# Mutating a nanobody against a NIPSNAP protein

The target is a NIPSNAP protein from Pseudomonadota, possibly a single domain of it.

Target sequence: MSNSLWIHYARPRPHWYRLSETERREKQARWDQLAKQAIQAGAARIGVYHIRGQHDFQTVELWHFPDAEAAFAHWANLTAAAYNEWFAFSNNIGLPLENSAYEHAGS

Starting nanobody, numbered sequentially: QVQLVESGGGLVQAGGSLRLACIASGRTDVIELVAWFRQAPGKEREFVAAIEWNSGNTYYGESVKGRFTISRDNAKNTVYLQMNRLKPEDTAVYFCAADLVLSLEYSEPSVYDFWGQGTQVTVSS

Modelled complex:
Amino acid sequence: MSNSLWIHYARPRPHWYRLSETERREKQARWDQLAKQAIQAGAARIGVYHIRGQHDFQTVELWHFPDAEAAFAHWANLTAAAYNEWFAFSNNIGLPLENSAYEHAGS
Amino acid sequence: QVQLVESGGGLVQAGGSLRLACIASGRTDVIELVAWFRQAPGKEREFVAAIEWNSGNTYYGESVKGRFTISRDNAKNTVYLQMNRLKPEDTAVYFCAADLVLSLEYSEPSVYDFWGQGTQVTVSS
């Protein structure tokens, strides 16, 4: 029904850089499979960007999910696959505005 | 979910050119990576070229750099492979493939979940 926005900021933790290339590729492949599963279930990844102008994170991903529950499920799946061990991250879930109150801006 | 159809293959003299097209349909809004692979009889699939759907960044196999150009027309959901200065060694079935994530392993066939049926390219000497 409603589209939920998912904003996913990330930065690799220092010990990520100590892994071999093969180990990093294996872990990334697991998280890529989770991303594909979410997309096949109705999500859409709008884009992935390097971000500038702040210090906490290096990248941001923007996604639409069918609803907030789907976004939380993807978040939980990443955590279950140890994503948080290797990446510091922050997520925001944007919900559609429920109220036509923005029409007030014109009155 | 995503369907791919190749066209433009055929017989061409060495030194000639062909333009292949890969037309995507279905959930094209979620495609992030499109690639061409080729397979000659008795050989494994070989990476030819890839293009990032949104950014347009391109990648090429060593055997085709400088001769082949991959491009896209997002309005038509089509990716093209312009093949110039064709050699008999370019003879193969060419496959279009698509992926829903942007993988650093773009040259590996196993990364791609969606494949076309293939189109034959034959380069005569």
């Amino acid at each position: 029904m409603s589209n939920s926005l998912w904003i996913h900021y990330a930065r690799p933790r220092p010990h990520w850089y100590r892994l071999s290339e093969t180990e990093r590729r294996e872990k990334q492949a697991r998280w890529d499979q989770l991303a594909k599963q979410a997309i096949q279930a109705g999500a859409a990844r709008i884009g992935v960007y390097h971000i500038r102008g702040q210090h906490d994170f290096q990248t941001v991903e923007l996604w639409h999910f069918p609803d907030a529950e789907a976004a939380f499920a993807h978040w939980a799946n990443l955590t279950a696959a140890a994503y948080n061990e290797w990446f510091a991250f922050s997520n925001n879930i944007g919900l559609p505005l429920e109220n036509s109150a923005y029409e007030h801006a014109g009155s | 979910q995503v369907q791919l159809v190749e066209s433009g293959g055929g017989l061409v003299q060495a030194g000639g050119s062909l333009r292949l097209a890969c037309i995507a349909s279905g959930r094209t809004d979620v495609i992030e990576l499109v690639a061409w692979f080729r397979q000659a009889p008795g050989k494994e699939r070989e990476f030819v070229a890839a293009i990032e759907w949104n950014s347009g960044n391109t990648y090429y196999g060593e055997s085709v750099k400088g001769r082949f150009t991959i491009s896209r027309d997002n309005a038509k959901n089509t990716v093209y492979l312009q093949m110039n200065r064709l050699k008999p060694e370019d003879t193969a079935v060419y496959f279009c493939a698509a992926d829903l994530v942007l993988s650093l392993e773009y040259s590996e066939p196993s990364v791609y979940d969606f494949w076309g049926q293939g189109t034959q390219v034959t380069v005569s000497s």

Nothing here was measured; all structures and effects on binding are computational predictions.

## Round 1

E32→D/E105→L shortens an acid in the binder's CDR1 and replaces one in CDR3 with a hydrophobic residue. The starting design has no reliable pose, so neither has known contacts. Predicted binding after the pair is weaker. The variant also fails to settle, leaving no contacts to explain why.

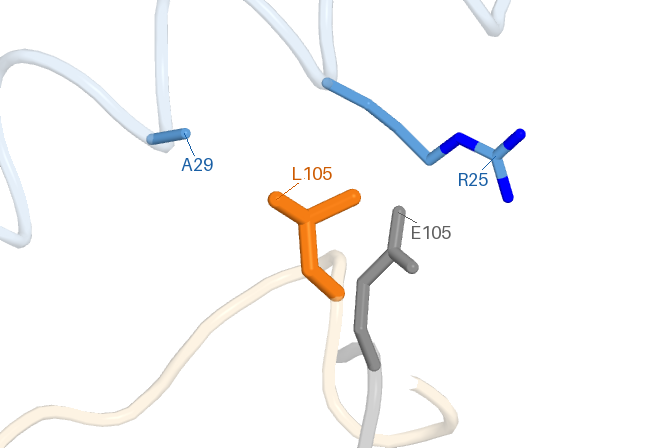
E105→L near target R25 and A29, with the old side chain gray, the new one orange and target residues blue. These views use one predicted model apiece and draw its polar contacts as dashes; the text counts only contacts that most of the models share.

## Round 2

R27→H/L100→F puts rings into CDR1 and CDR3 of the starting design, still the incumbent. The variant is predicted to reduce affinity. Its placement remains uncertain, and the two effects cannot be separated.

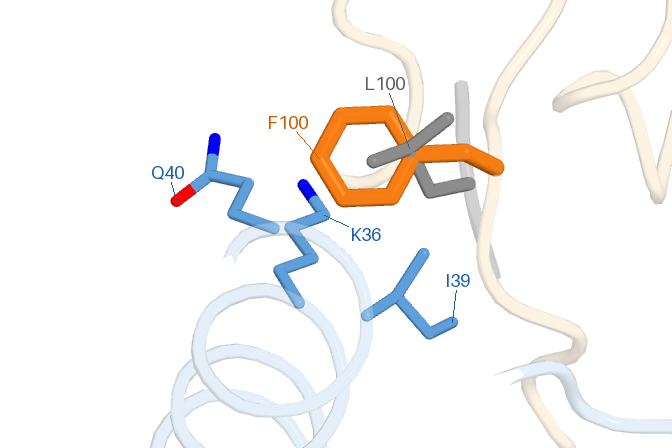
L100→F with target K36, I39 and Q40.

## Round 3

L100→I moves a branch closer to the backbone, again with no established contacts. As modeled, it appears to impair binding. Leucine's shape may matter, but there is no dependable pose to show how.

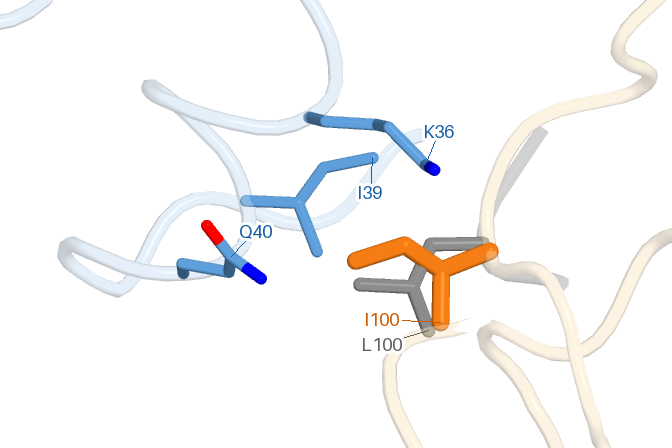
L100→I with target K36, I39 and Q40.

## Round 4

L104→W/E105→D enlarges one CDR3 residue and shortens its neighbor, neither with a known partner. The predicted call is better, and this becomes the incumbent. A defined pose emerges, with W104 against target R25 and D105 making no consistent contact. An indole is a plausible partner for arginine's long chain and flat guanidinium, though either mutation could be responsible.

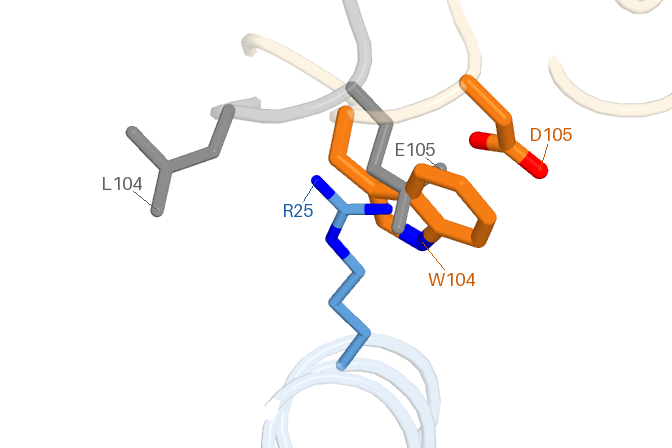
L104→W/E105→D with target R25.

## Round 5

E32→N/D99→I removes two binder charges: E32 forms a salt bridge with target R45, and CDR3's D99 another with target K36. The model suggests affinity is far lower than before. The pose becomes unreliable, probably because at least one of these ion pairs holds it in place.

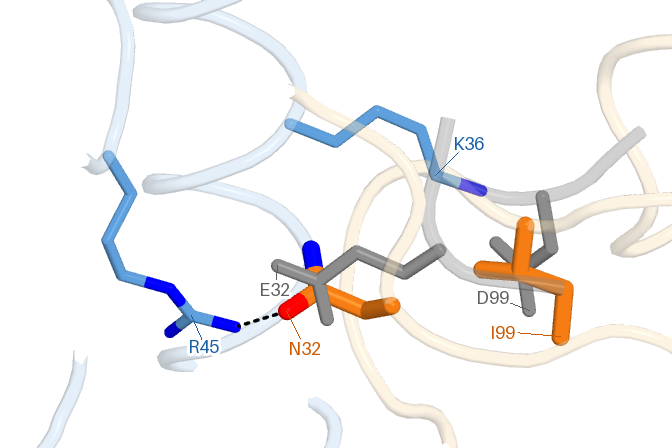
E32→N/D99→I with target K36 and R45.

## Round 6

E32→D/D113→Q shortens the acid paired with target R45 and neutralizes CDR3's D113, a second partner for target K36. Predicted binding is much weaker. No clear pose survives. Aspartate may fall short of the arginine, glutamine may hold the lysine poorly, or both.

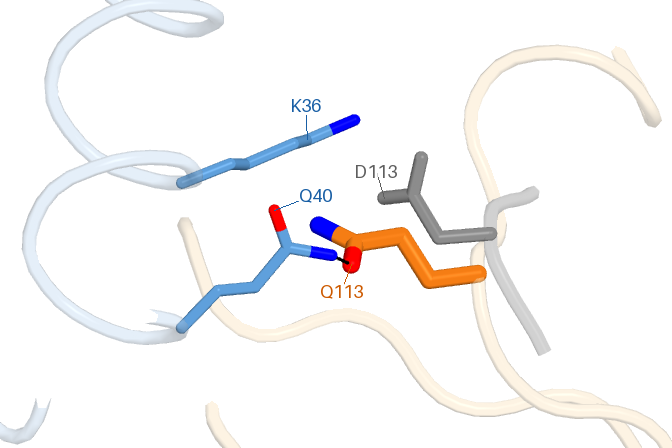
D113→Q with target K36 and Q40.

## Round 7

R27→Q changes a CDR1 arginine that hydrogen-bonds to the backbone of target I39 and A43. In the modeled complex, this sharply reduces affinity. The binder loses its defined position. Those target residues lie at and just beyond a helix end, where exposed carbonyls would likely prefer a long, positive donor to a shorter, neutral one.

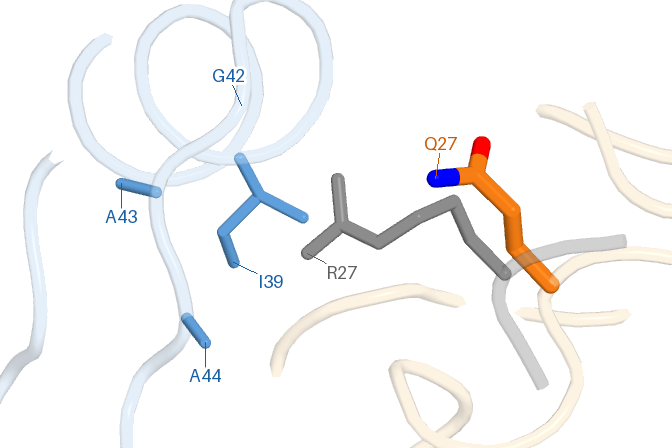
R27→Q with target I39, G42, A43 and A44.

## Round 8

D29→N neutralizes a CDR1 residue that only grazes target A44. Modeling indicates enhanced binding, and the mutation is carried forward. N29 touches that alanine just as lightly, so its contacts do not explain the gain.

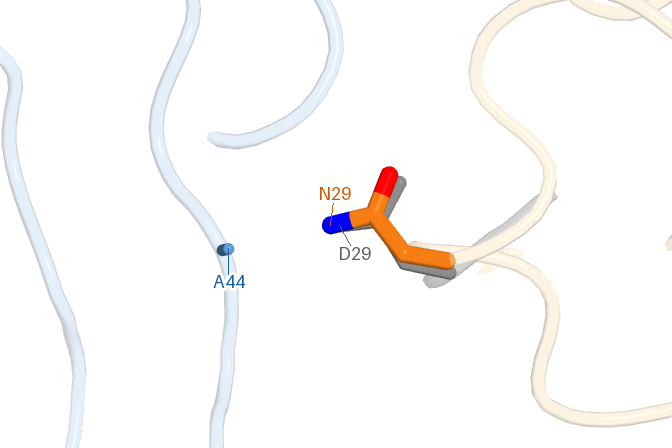
D29→N with target A44.

## Round 9

L100→V/D105→T alters two CDR3 contacts. L100 rests on target I39 and Q40, and in the current incumbent D105 forms a salt bridge with target R25. The prediction here is far worse. The pose is no longer trustworthy, perhaps because valine lacks the reach and threonine the charge; their shares are unknown.

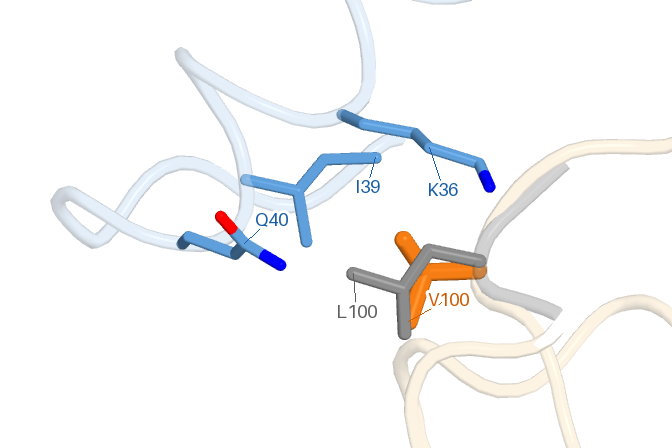
L100→V with target K36, I39 and Q40.

## Round 10

L100→N makes the residue lying against target I39 and Q40 polar. The model puts affinity far below the incumbent's. This mutation alone unsettles the pose, suggesting that this patch of helix needs hydrophobic cover that an amide cannot supply.

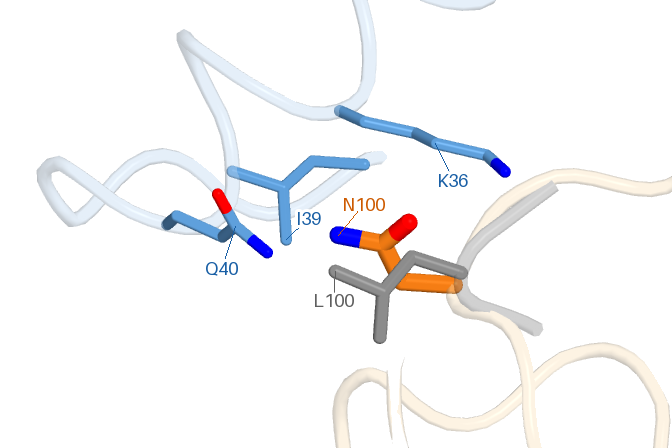
L100→N, laid onto the earlier design's pose, with target K36, I39 and Q40.

## Round 11

D105→Y swaps the acid paired with target R25 for an aromatic ring. Binding is predicted to be weaker. Y105 lies against target R25 and A29, but the salt bridge is gone and binder L100 loses target Q40. The new packing apparently does not repay those losses.

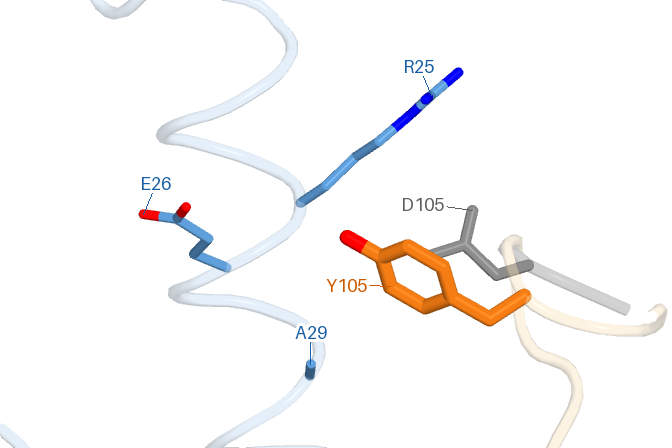
D105→Y with target R25, E26 and A29.

## Round 12

V30→I/V101→A enlarges a CDR1 valine touching target I39 and A44, and trims a CDR3 valine touching target D32 and K36. The pair is expected to reduce affinity greatly. The complex has no convincing arrangement. Crowding at the first site or a gap at the second could account for it.

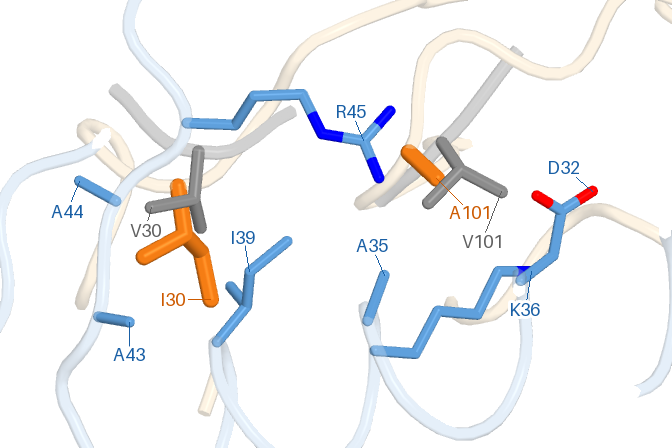
V30→I/V101→A with target D32, A35, K36, I39, A44 and R45.

## Round 13

N54→F/L102→A changes a CDR2 and a CDR3 residue, neither in steady contact with the target. The modeled effect is a large enhancement of binding, giving a new incumbent.

F54 lies along target R45, I46, G47 and V48, while A102 just brushes target D32. Binder L100 gains target K36 and binder V101 gains target A35, although D105 loses its salt bridge to target R25. Glycine's missing side chain probably lets the ring sit close to the strand, but the smaller A102 may also help CDR3 settle.

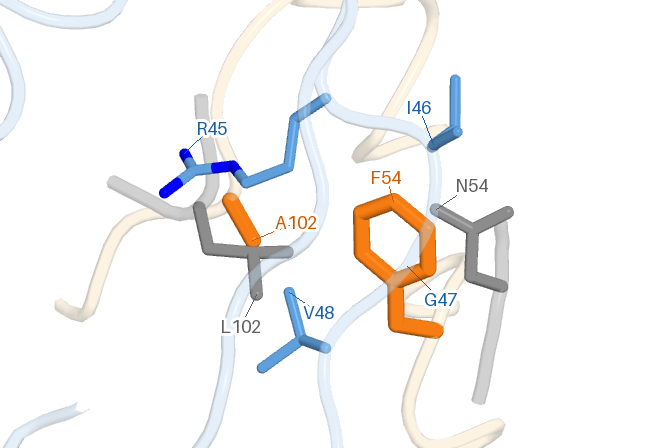
N54→F/L102→A, with the old binder laid onto the new pose, beside target R45, I46, G47 and V48.

## Round 14

L100→F/D113→S enlarges the leucine now on target K36 and I39, and removes an acid paired with that lysine. The computed result is far worse. F100 keeps both contacts and adds target Q40, whereas S113 hardly reaches the lysine. The lost salt bridge is the likelier cause, but phenylalanine also featured in round 2's decline and may contribute.

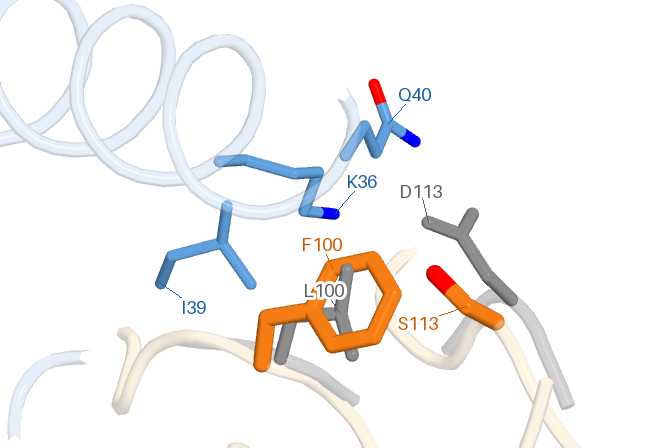
L100→F/D113→S with target K36, I39 and Q40.

## Round 15

N57→S shortens a CDR2 residue with no persistent target contact. The model leaves affinity about where it was, and the incumbent stays. Serine finds no partner either, as expected of a position outside the interface.

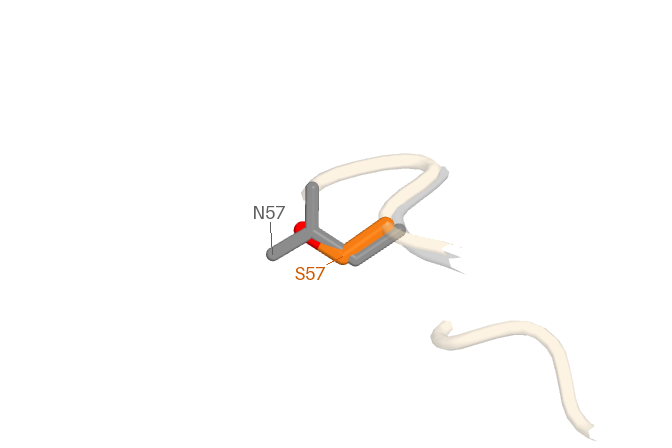
N57→S, with no target residue close enough to draw.

## Round 16

R27→H/S103→M replaces the arginine now hydrogen-bonded to the backbone of target I39, G42 and A43, plus a CDR3 serine that skims target D32. Predicted binding is much weaker. M103 packs against that aspartate, but H27 holds no steady contact and binder V30 loses target A44. Given round 7, the missing arginine is the main suspect.

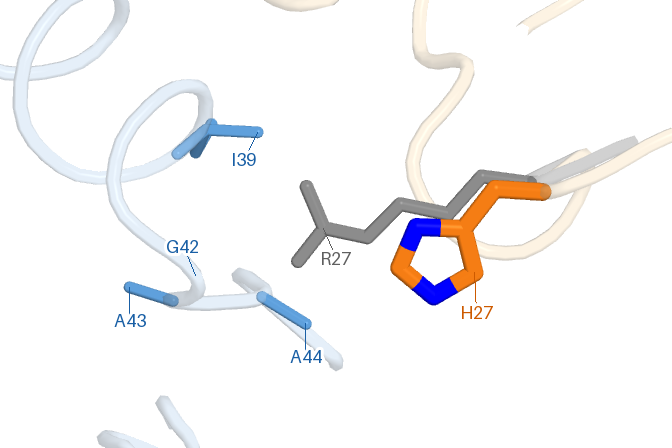
R27→H with target I39, G42, A43 and A44.

## Round 17

V30→W/F54→Y greatly enlarges the valine on target I39 and A44, and adds a hydroxyl to the ring along target R45 through V48. This is predicted to be strongly affinity-reducing. No reliable pose remains. Tryptophan may not fit, consistent with round 12, though the hydroxyl could also be costly.

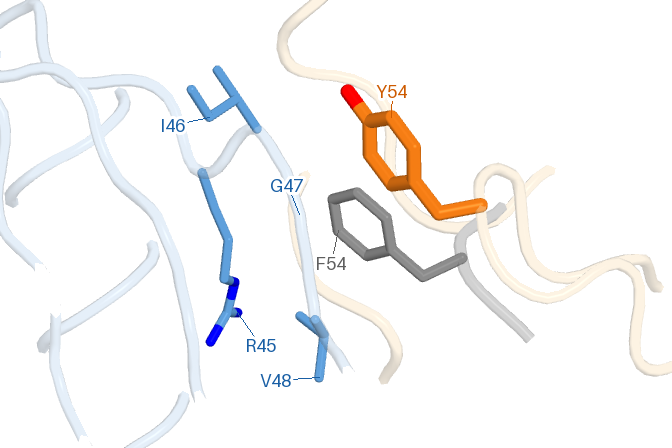
F54→Y, laid onto the earlier design's pose, with target R45, I46, G47 and V48.

## Round 18

S103→F/E108→K enlarges the serine skimming target D32 and reverses a CDR3 charge that has no stable partner. In the model it appears to enhance binding, and both mutations are kept. F103 spreads across target D32, Q33 and K36, while K108 stays unengaged. The ring's broader cover of the helix is the natural explanation, although a charge effect cannot be excluded.

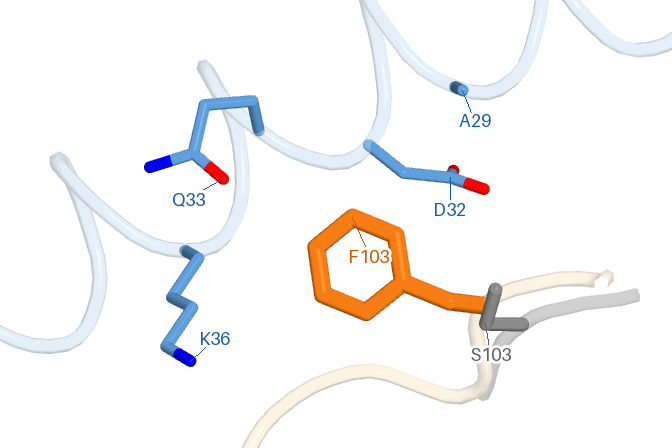
S103→F with target A29, D32, Q33 and K36.

## Round 19

F54→M substitutes a flexible chain for the ring along target R45 through V48. The predicted call is worse. M54 retains target R45 and G47 but loses I46 and V48, and binder L100 slips off target K36. A broad, rigid ring seems to cover this strand better than hydrophobicity alone can.

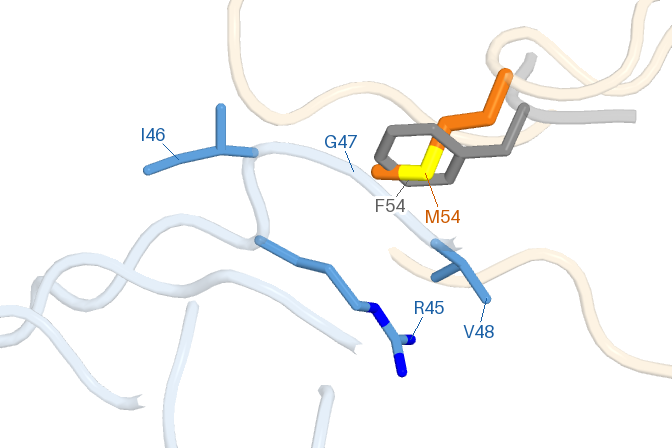
F54→M with target R45, I46, G47 and V48.

## The final design

The best design is round 18's, carrying D29→N/N54→F/L102→A/S103→F/L104→W/E105→D/E108→K. Its modeled interface is well defined, and its predicted binding is far better than the start's.

Final sequence: QVQLVESGGGLVQAGGSLRLACIASGRTNVIELVAWFRQAPGKEREFVAAIEWFSGNTYYGESVKGRFTISRDNAKNTVYLQMNRLKPEDTAVYFCAADLVAFWDYSKPSVYDFWGQGTQVTVSS

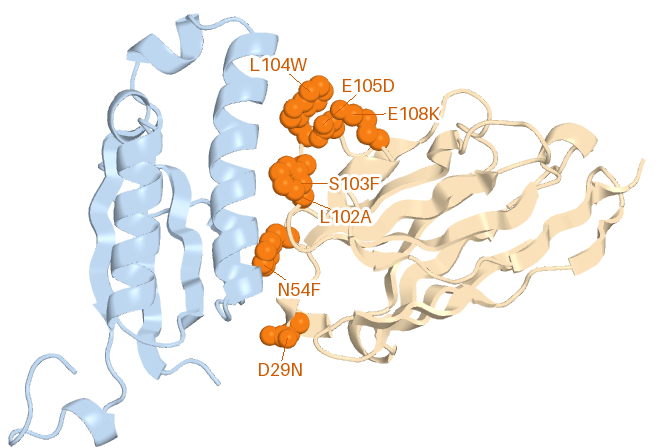
The whole final complex, with the target pale blue, the binder pale orange and side chains that differ from the start as orange spheres.

## What this target wants

The predictions favor a binder that covers the target's helix from R25 to I39, the following turn and the strand from A44 to V48.

Charged side chains appear to anchor it. Binder R27 hydrogen-bonds to the backbone of target I39, G42 and A43. Binder E32 pairs with target R45, and binder D99 and D113 both pair with target K36. Every variant altering one of these fares worse, though only the arginine is tested alone.

Around them, the predictions favor aliphatic residues of moderate size: binder V30 on target I39 and A44, L100 on target K36 and I39, and V101 on target D32, A35 and K36. Aromatics suit the broader surfaces, with binder F54 on the target's strand, F103 on target D32, Q33 and K36, and W104 on target R25. Binder N29 is preferred to aspartate for no visible reason, while position 57 tolerates serine.

The predictions argue against shortening R27, making position 100 polar, replacing the ring at 54 with methionine and, more tentatively, enlarging V30. They also discourage trading a salt bridge for extra packing, which does not pay in rounds 11 and 14.